# Side-chain changes in a minibinder against a Penicillium Mrr domain protein

The starting design was an 85-residue minibinder with three helices, and it had no reliably predicted place on its target. That target was a type IV restriction endonuclease Mrr domain-containing protein from Penicillium, possibly represented here by a single domain.

Starting design: QAHALLAYLLDVAERIEQALEREDGDDDDDDDQPARRELRSIYRQAQQLRQELQDGDDDDDDEIMQRIRAARREVLLFLMRNLAQ

Target: MYGIWNAILALQFPVAQGYIIRPQDRHTSQSGEQGFSDLHVFQYRNNATNADKFLIVQCKRAGTETQNAVWEQAVDQLSRYLSATHGKRRPAARTPVYGIAAVGRYVRVYKYNDVNQMVLNWVPKGMRWKMWNLKDHPQQIQRILDHILNNH

Co-folded model of the target and the binder:
């Protein structure tokens, strides 16, 4: 799932438009293998020294999607990383920032709340919040990604 | 800008095709893989757009840019439908 999300983000947020996708938080699997659990998306609007992180995708192993604790851990991690980056920003600098939790093929989408310094359930206007599935809801996920591309 | 985006899209589509061939490992049933046929159709459409762009040199052609964005969307939908197993 991590590799597929890397490809999705690279296509949606192309480097030619100033986007950079960075793997962060290496983890050792149960088998001892190292891997990345999350992808951080930045935009370099002015130059290489001024980057805005506006999206984190947190990936968790397939087969754990029925465990509420796995989703809660992903939400906590999204909230911690985004508040560490954005927790000091002034109200005038509060551009939209998003989080995605991906457990196997299942997807939940969040928006960072500056007042609470945590992510909250979110969808674009006109959509109903639900757990998405990459295989079953690709057009809805595409619509969400398009909204994020145009509103960050 | 149009040239760079289309070149990137073609490179990504080619890498996905190569990954699908490695996972299958069986050349006898290549034509029975609907996902690979779908991706090759998208790839051929992108190659045609690249040729049309080379015949014209105006990156501000809104029709060409919309077709490039549509091809990108088709690759994204392909990834979600076929590789998220």
């Amino acid at each position: 799932m991590y590799g597929i999300w890397n490809a999705i983000l690279a296509l949606q947020f192309p480097v030619a438009q100033g986007y950079i996708i960075r793997p962060q938080d290496r983890h050792t699997s149960q088998s001892g293998e190292q891997g990345f659990s999350d992808l951080h998306v930045f935009q370099y609007r002015n130059n290489a020294t001024n980057a805005d992180k506006f999206l984190i995708v947190q990936c968790k192993r397939a087969g754990t999607e029925t465990q509420n604790a796995v989703w809660e851990q992903a939400v906590d991690q999204l909230s911690r990383y985004l508040s560490a980056t954005h927790g000091k920003r002034r109200p005038a600098a509060r551009t939209p920032v998003y989080g995605i939790a991906a457990v196997g093929r299942y997807v939940r989408v969040y928006k960072y709340n500056d007042v609470n310094q945590m992510v909250l359930n979110w969808v674009p206007k006109g959509m109903r919040w639900k757990m998405w599935n990459l295989k079953d809801h690709p057009q809805q996920i595409q619509r969400i990604l398009d909204h994020i591309l145009n509103n960050h | 800008q149009a040239h760079a985006l289309l070149a990137y899209l073609l490179d990504v589509a080619e890498r996905i095709e190569q990954a699908l061939e490695r996972e299958d490992g069986d050349d006898d049933d290549d034509d029975d893989q609907p996902a690979r046929r779908e991706l090759r159709s998208i790839y051929r459409q992108a190659q045609q757009l690249r040729q049309e762009l080379q015949d014209g040199d105006d990156d501000d052609d809104d029709e060409i840019m919309q077709r490039i964005r549509a091809a990108r969307r088709e690759v994204l939908l392909f990834l979600m439908r076929n590789l998220a197993q």

All structures and outcomes below come from computation, and no affinity was measured. At each step, the binder was changed and compared with the template, the best design up to that point.

## Met80Leu

Met80Leu, in the binder's third helix, was disfavored by the calculation. A flexible thioether side chain gave way to a branched one, but neither design could be placed reliably, so no contact accounted for the decline.

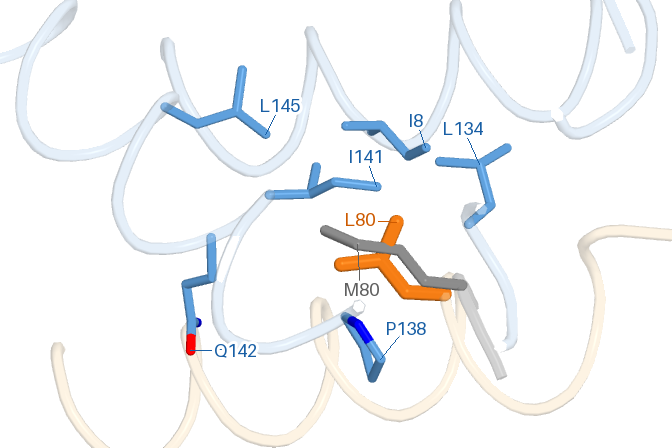
Met80Leu, with the old side chain gray, the new one orange, and target residues including Ile8, Leu134 and Ile141 blue. These views use one predicted model apiece and draw its polar contacts as dashes; only those that persist from model to model count as bonds in the text.

## Val12Asp + Leu77Gln

Val12Asp + Leu77Gln gave a poorer predicted binder. Hydrophobic residues in the first and third helices became charged and polar, respectively. The binding mode remained unresolved, leaving the cause unclear, and the starting design was kept.

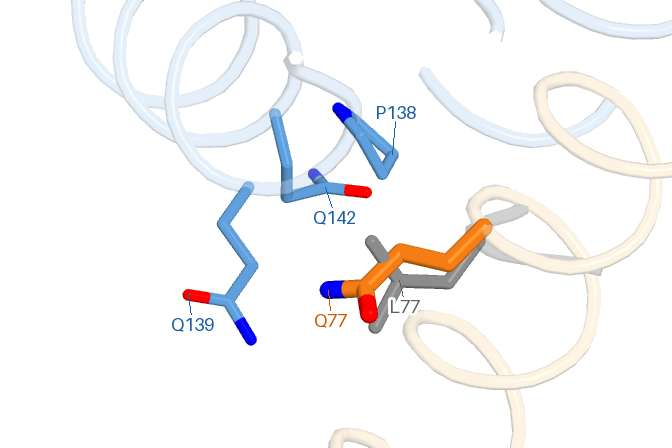
Leu77Gln with target Pro138, Gln139 and Gln142.

## Leu76Lys + Leu79Ile

With Leu76Lys + Leu79Ile, computed binding went up sharply, and the variant became the template. The third helix now had a defined position. Binder Lys76 lay against target Ile8, Leu11 and Gln12 and hydrogen-bonded to Gln12, while binder Ile79 met target Ile4 and Ile8. Lysine's hydrocarbon stem and polar tip plausibly suited this mixed surface, as isoleucine suited its nonpolar part, but neither change could be credited separately.

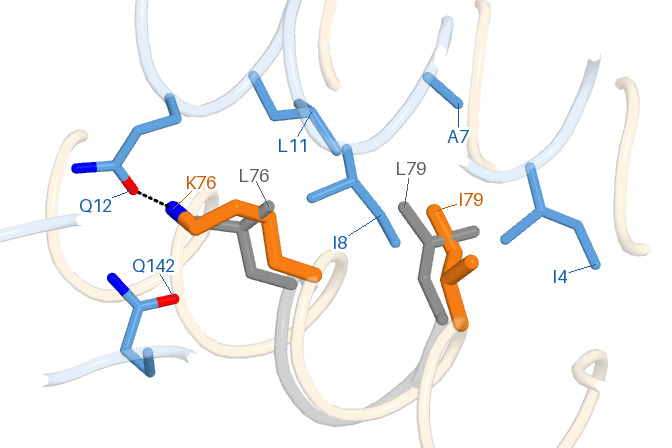
Leu76Lys + Leu79Ile with target residues including Ile4, Ile8, Leu11 and Gln12.

## Lys76Glu + Ile79Met

The Lys76Glu + Ile79Met variant was predicted to bind far more weakly. The template's contacts with target Ile4, Ile8, Leu11 and Gln12 gave way to an uncertain placement. Charge reversal at binder position 76, loss of branching at 79, or both could have been responsible.

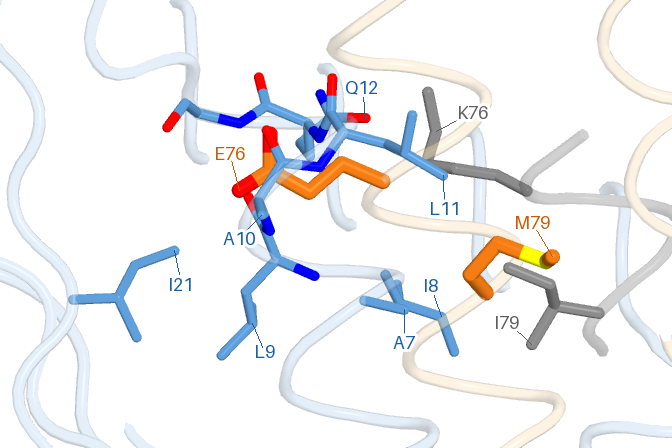
Lys76Glu + Ile79Met, laid onto the earlier design's pose, with target residues including Ile8, Leu11 and Gln12.

## Gly25Ala

Gly25Ala left computed binding about the same and was not retained. Neither residue at this binder loop position made lasting contact with the target, consistent with an added methyl group mattering little.

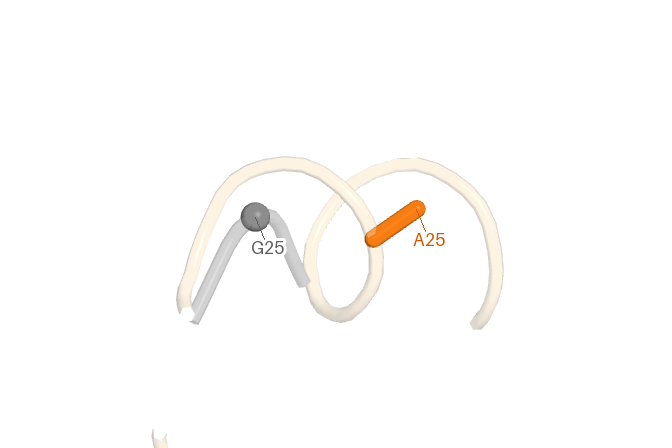
Gly25Ala, with the old binder laid onto the new pose and no target residue close enough to draw.

## Tyr8Glu + Ile64Val

Tyr8Glu + Ile64Val was favored by the calculation, and both changes were carried forward. In the binder's first helix, Tyr8 had rested on target Ala10 and Leu11, whereas Glu8 only grazed target Ala10, Pro14 and Val15. Binder position 64, in the third helix, had no persistent contact before or after. Meanwhile, binder Arg72 gained packing against target Pro14. Removing the aromatic ring may have let the arginine settle there, although the two changes were not separated.

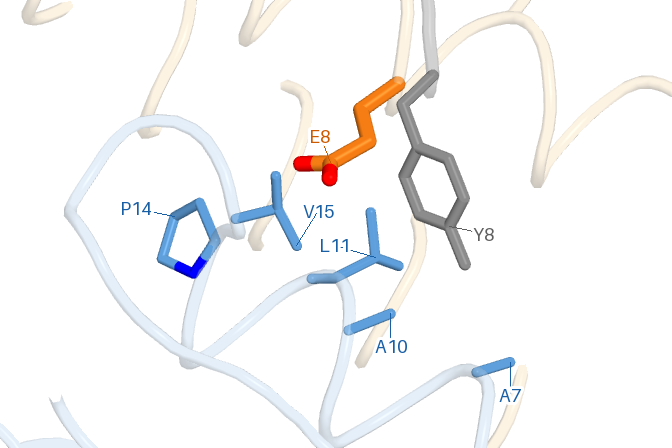
Tyr8Glu with target residues including Ala10, Leu11, Pro14 and Val15.

## Lys76Arg + Leu83Gln

Lys76Arg + Leu83Gln was far inferior by the score. Binder Lys76 had engaged target Ile8, Leu11 and Gln12, and binder Leu83 had brushed target Ile4, but the variant had no dependable binding mode. Conserving the positive charge was thus insufficient in this pair; the broader guanidinium group or the polar glutamine may have interfered.

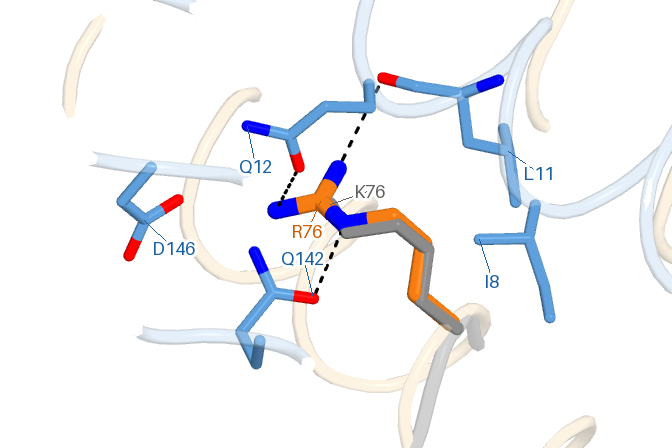
Lys76Arg with target residues including Ile8, Leu11, Gln12 and Gln142.

## Gln54Asn

The calculation was essentially indifferent to Gln54Asn, and the template stood. Shortening this amide side chain in the binder's second helix left it, as before, without a stable partner on the target.

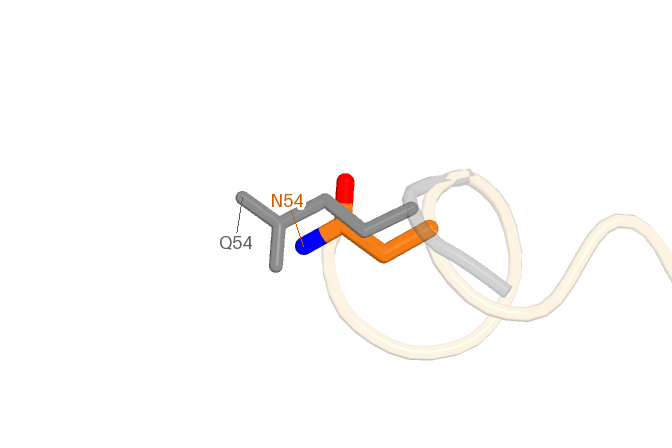
Gln54Asn, with no target residue near enough to show.

## Arg72Leu + Leu77Gly

Computed binding went down steeply with Arg72Leu + Leu77Gly. Binder Arg72 had hydrogen-bonded to the backbone of target Ala10 and Leu11 and lain against Leu11 and Pro14; leucine kept only the Leu11 packing. Binder Leu77 had covered target Pro138 and Gln139, whereas glycine scarcely reached Gln142.

Binder Arg73 and Met80 gained contacts with target Gln142, but binder Lys76 lost packing on target Ile8 and Gln12, as did binder Arg81 on target Pro138. Lost hydrogen bonds, reduced coverage and glycine's low helix propensity could all have contributed.

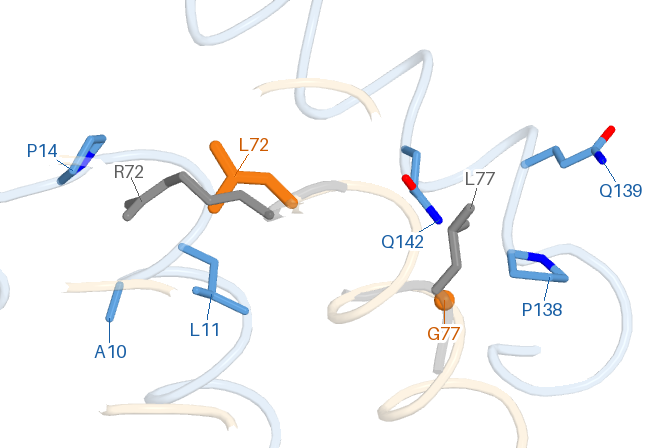
Arg72Leu + Leu77Gly with target residues including Ala10, Leu11, Pro14, Pro138 and Gln139.

## Leu9Phe + Leu83Thr

Leu9Phe + Leu83Thr was strongly disfavored. Binder Phe9 merely skimmed target Leu11, as leucine had. Binder Thr83 replaced a glancing contact with target Ile4 by packing on Met1, Ile4 and Leu134. The first helix also gained contacts with target Pro14, Ala16 and Gln17, while binder Ala84 lost target Leu134. With so much gained, the contacts did not readily explain the decline.

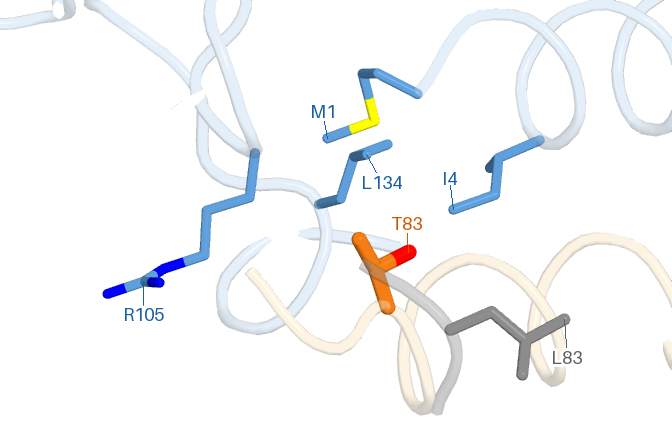
Leu83Thr with target Met1, Ile4, Arg105 and Leu134.

## Lys76Ile

Lys76Ile was about equal to the template by the score and was not adopted. Isoleucine preserved the packing against target Ile8, Leu11 and Gln12 without the hydrogen bond to Gln12. This suggested that nonpolar contact was enough at binder position 76, and that lysine's charge and hydrogen bond were dispensable.

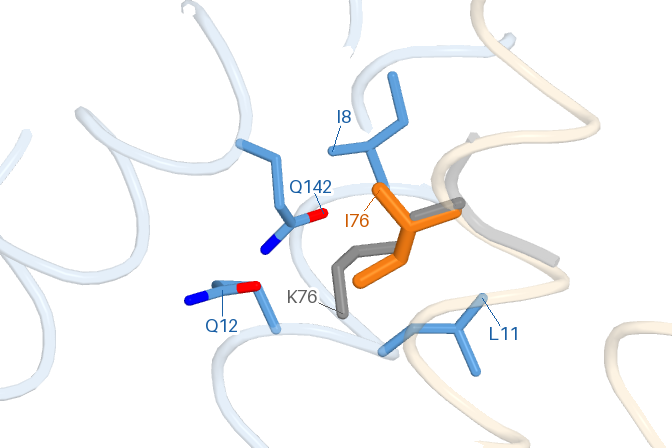
Lys76Ile with target Ile8, Leu11, Gln12 and Gln142.

## Arg72Lys + Ala84Leu

Arg72Lys + Ala84Leu produced a much poorer predicted binder. Binder Lys72 still met target Leu11 but lacked arginine's hydrogen bonds to the target backbone and its contact with Pro14. In the binder's terminal loop, Ala84 had made a backbone hydrogen bond to target Arg105 and touched Leu134; leucine only leaned on Arg105.

Binder Lys76 also lost packing on target Gln12, and new first-helix contacts with target Pro14, Val15 and Ala16 did not compensate. Charge alone apparently could not reproduce arginine's bonding, though either change might have caused the drop.

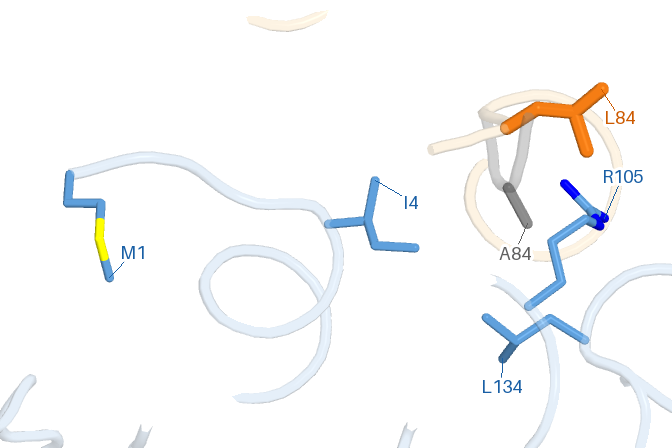
Ala84Leu with target Met1, Ile4, Arg105 and Leu134.

## Arg72Val + Met80Trp

The Arg72Val + Met80Trp design was predicted to bind much more weakly. Binder Val72 retained only packing on target Leu11, its side chain being unable to donate hydrogen bonds. Binder Trp80 kept methionine's target partners, Ile8, Leu134, Pro138 and Ile141, and added Ile4, Trp5 and Gln142.

Nearby, binder Lys76 shifted its packing from target Gln12 to Gln142, where it also hydrogen-bonded, and binder Arg73 and Arg81 lost their packing. The bulky indole may have displaced the helix, but its effect could not be separated from the loss of arginine.

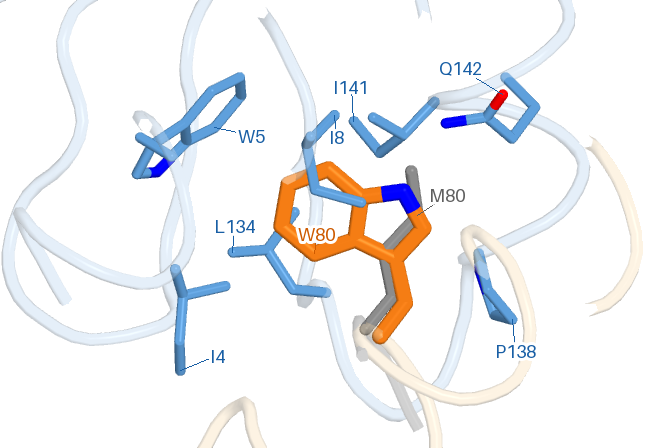
Met80Trp with target residues including Trp5, Ile8, Leu134, Pro138 and Ile141.

## Glu8Ser + Glu74Gln

Computed binding hardly moved with Glu8Ser + Glu74Gln, so the template was kept. Binder Ser8 gave up glutamate's faint contacts with target Ala10, Pro14 and Val15, and binder position 74 had no consistent partner either way. Binder Lys76 traded target Ile8 for Gln142. Neither negative charge appeared essential.

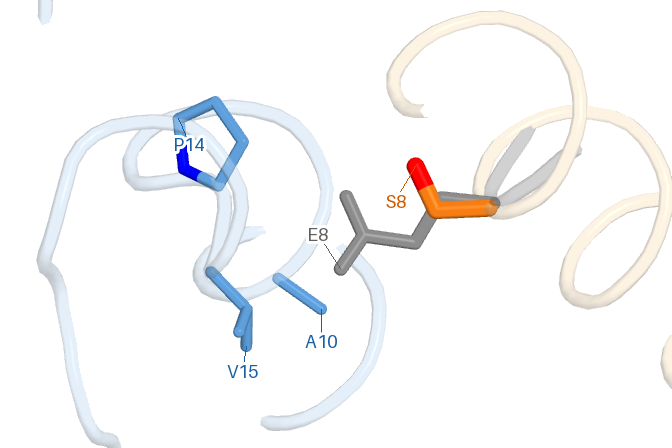
Glu8Ser with target Ala10, Pro14 and Val15.

## Arg81Pro

Arg81Pro was inferior by the score. Late in the binder's third helix, arginine had rested against target Pro138, whereas proline met target Lys135. Proline lacks the amide hydrogen needed for helical bonding, so local distortion may have compounded the lost contact.

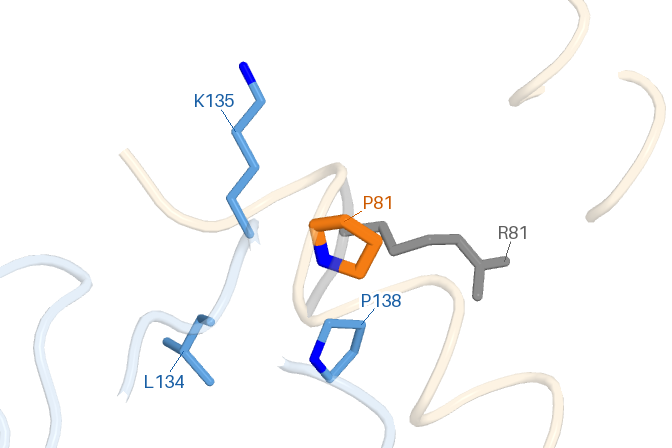
Arg81Pro with target Leu134, Lys135 and Pro138.

## Val12Phe + Met80Tyr

The calculation heavily disfavored Val12Phe + Met80Tyr. Binder Val12 had touched target Leu11, and binder Met80 had nestled among target Ile8, Leu134, Pro138 and Ile141. With both made aromatic, the binder could no longer be positioned with confidence. One or both rings may have been too large or rigid for these sites.

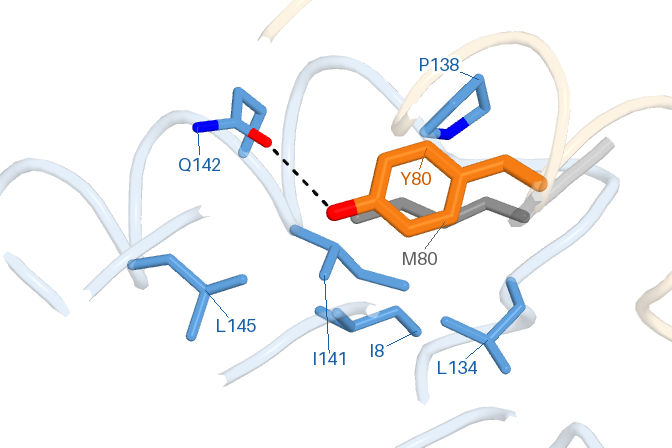
Met80Tyr with target residues including Ile8, Leu134, Pro138 and Ile141.

## Val75Leu

The Val75Leu variant was predicted to bind more tightly and became the template. This third-helix position contacted target Leu11 both before and after, while binder Lys76 gained packing on target Gln142, and binder Ala84 on target Arg105. Leucine's longer reach and greater helix propensity may have seated the helix better.

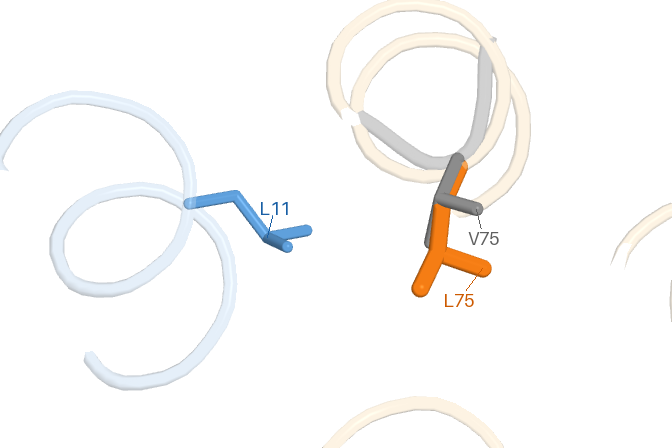
Val75Leu with target Leu11.

## The final design and the target's preferences

The best design carried Tyr8Glu + Ile64Val + Val75Leu + Leu76Lys + Leu79Ile. It was a far better predicted binder than the start, with a confidently modelled interface.

Final design: QAHALLAELLDVAERIEQALEREDGDDDDDDDQPARRELRSIYRQAQQLRQELQDGDDDDDDEVMQRIRAARRELKLFIMRNLAQ

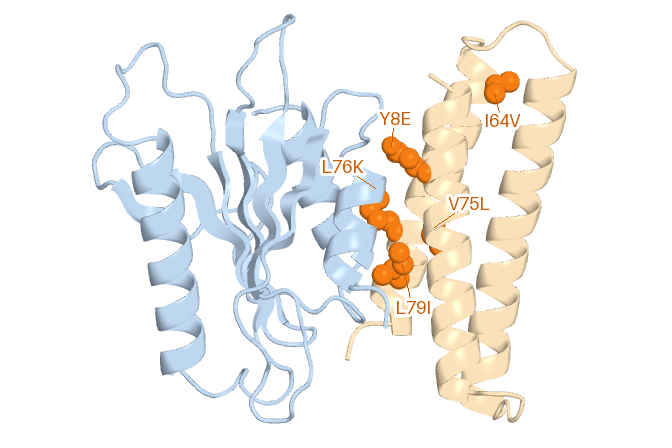
The final complex, with the target pale blue, the binder pale orange, and side chains that differ from the start as orange spheres.

The predictions favored an interface carried by the binder's third helix, spanning the target's Ile4, Ile8 and Leu11 on one side and its Leu134 to Gln142 stretch on the other. The binder's first helix added support through Leu5, Val12, Arg15 and Ala19.

At binder position 72, the preference was for arginine, the only residue tried that hydrogen-bonded to the target backbone, although every replacement came with a second change. Leucine was favored over valine at 75. Position 76 accepted lysine or isoleucine, both able to pack along target Leu11 and Gln12. Isoleucine at 79 was present in every well-defined complex but was never tested alone. Flexible methionine suited 80, where it bridged the two target regions. The best design also kept Leu77 and Arg81 against target Pro138, Leu83 against target Met1, and the small Ala84 beside target Arg105 and Leu134.

The predictions argued against proline at binder position 81 and, in the starting background, leucine at 80. With the caution due to paired changes, they also disfavored aromatic residues at 9, 12 and 80, aspartate at 12, glutamate or arginine at 76, glycine or glutamine at 77, methionine at 79, polar residues at 83 and leucine at 84. Position 8 accepted glutamate or serine, and the changes at 25, 54 and 74 mattered little. Additional contacts did not reliably raise computed binding when established ones were lost.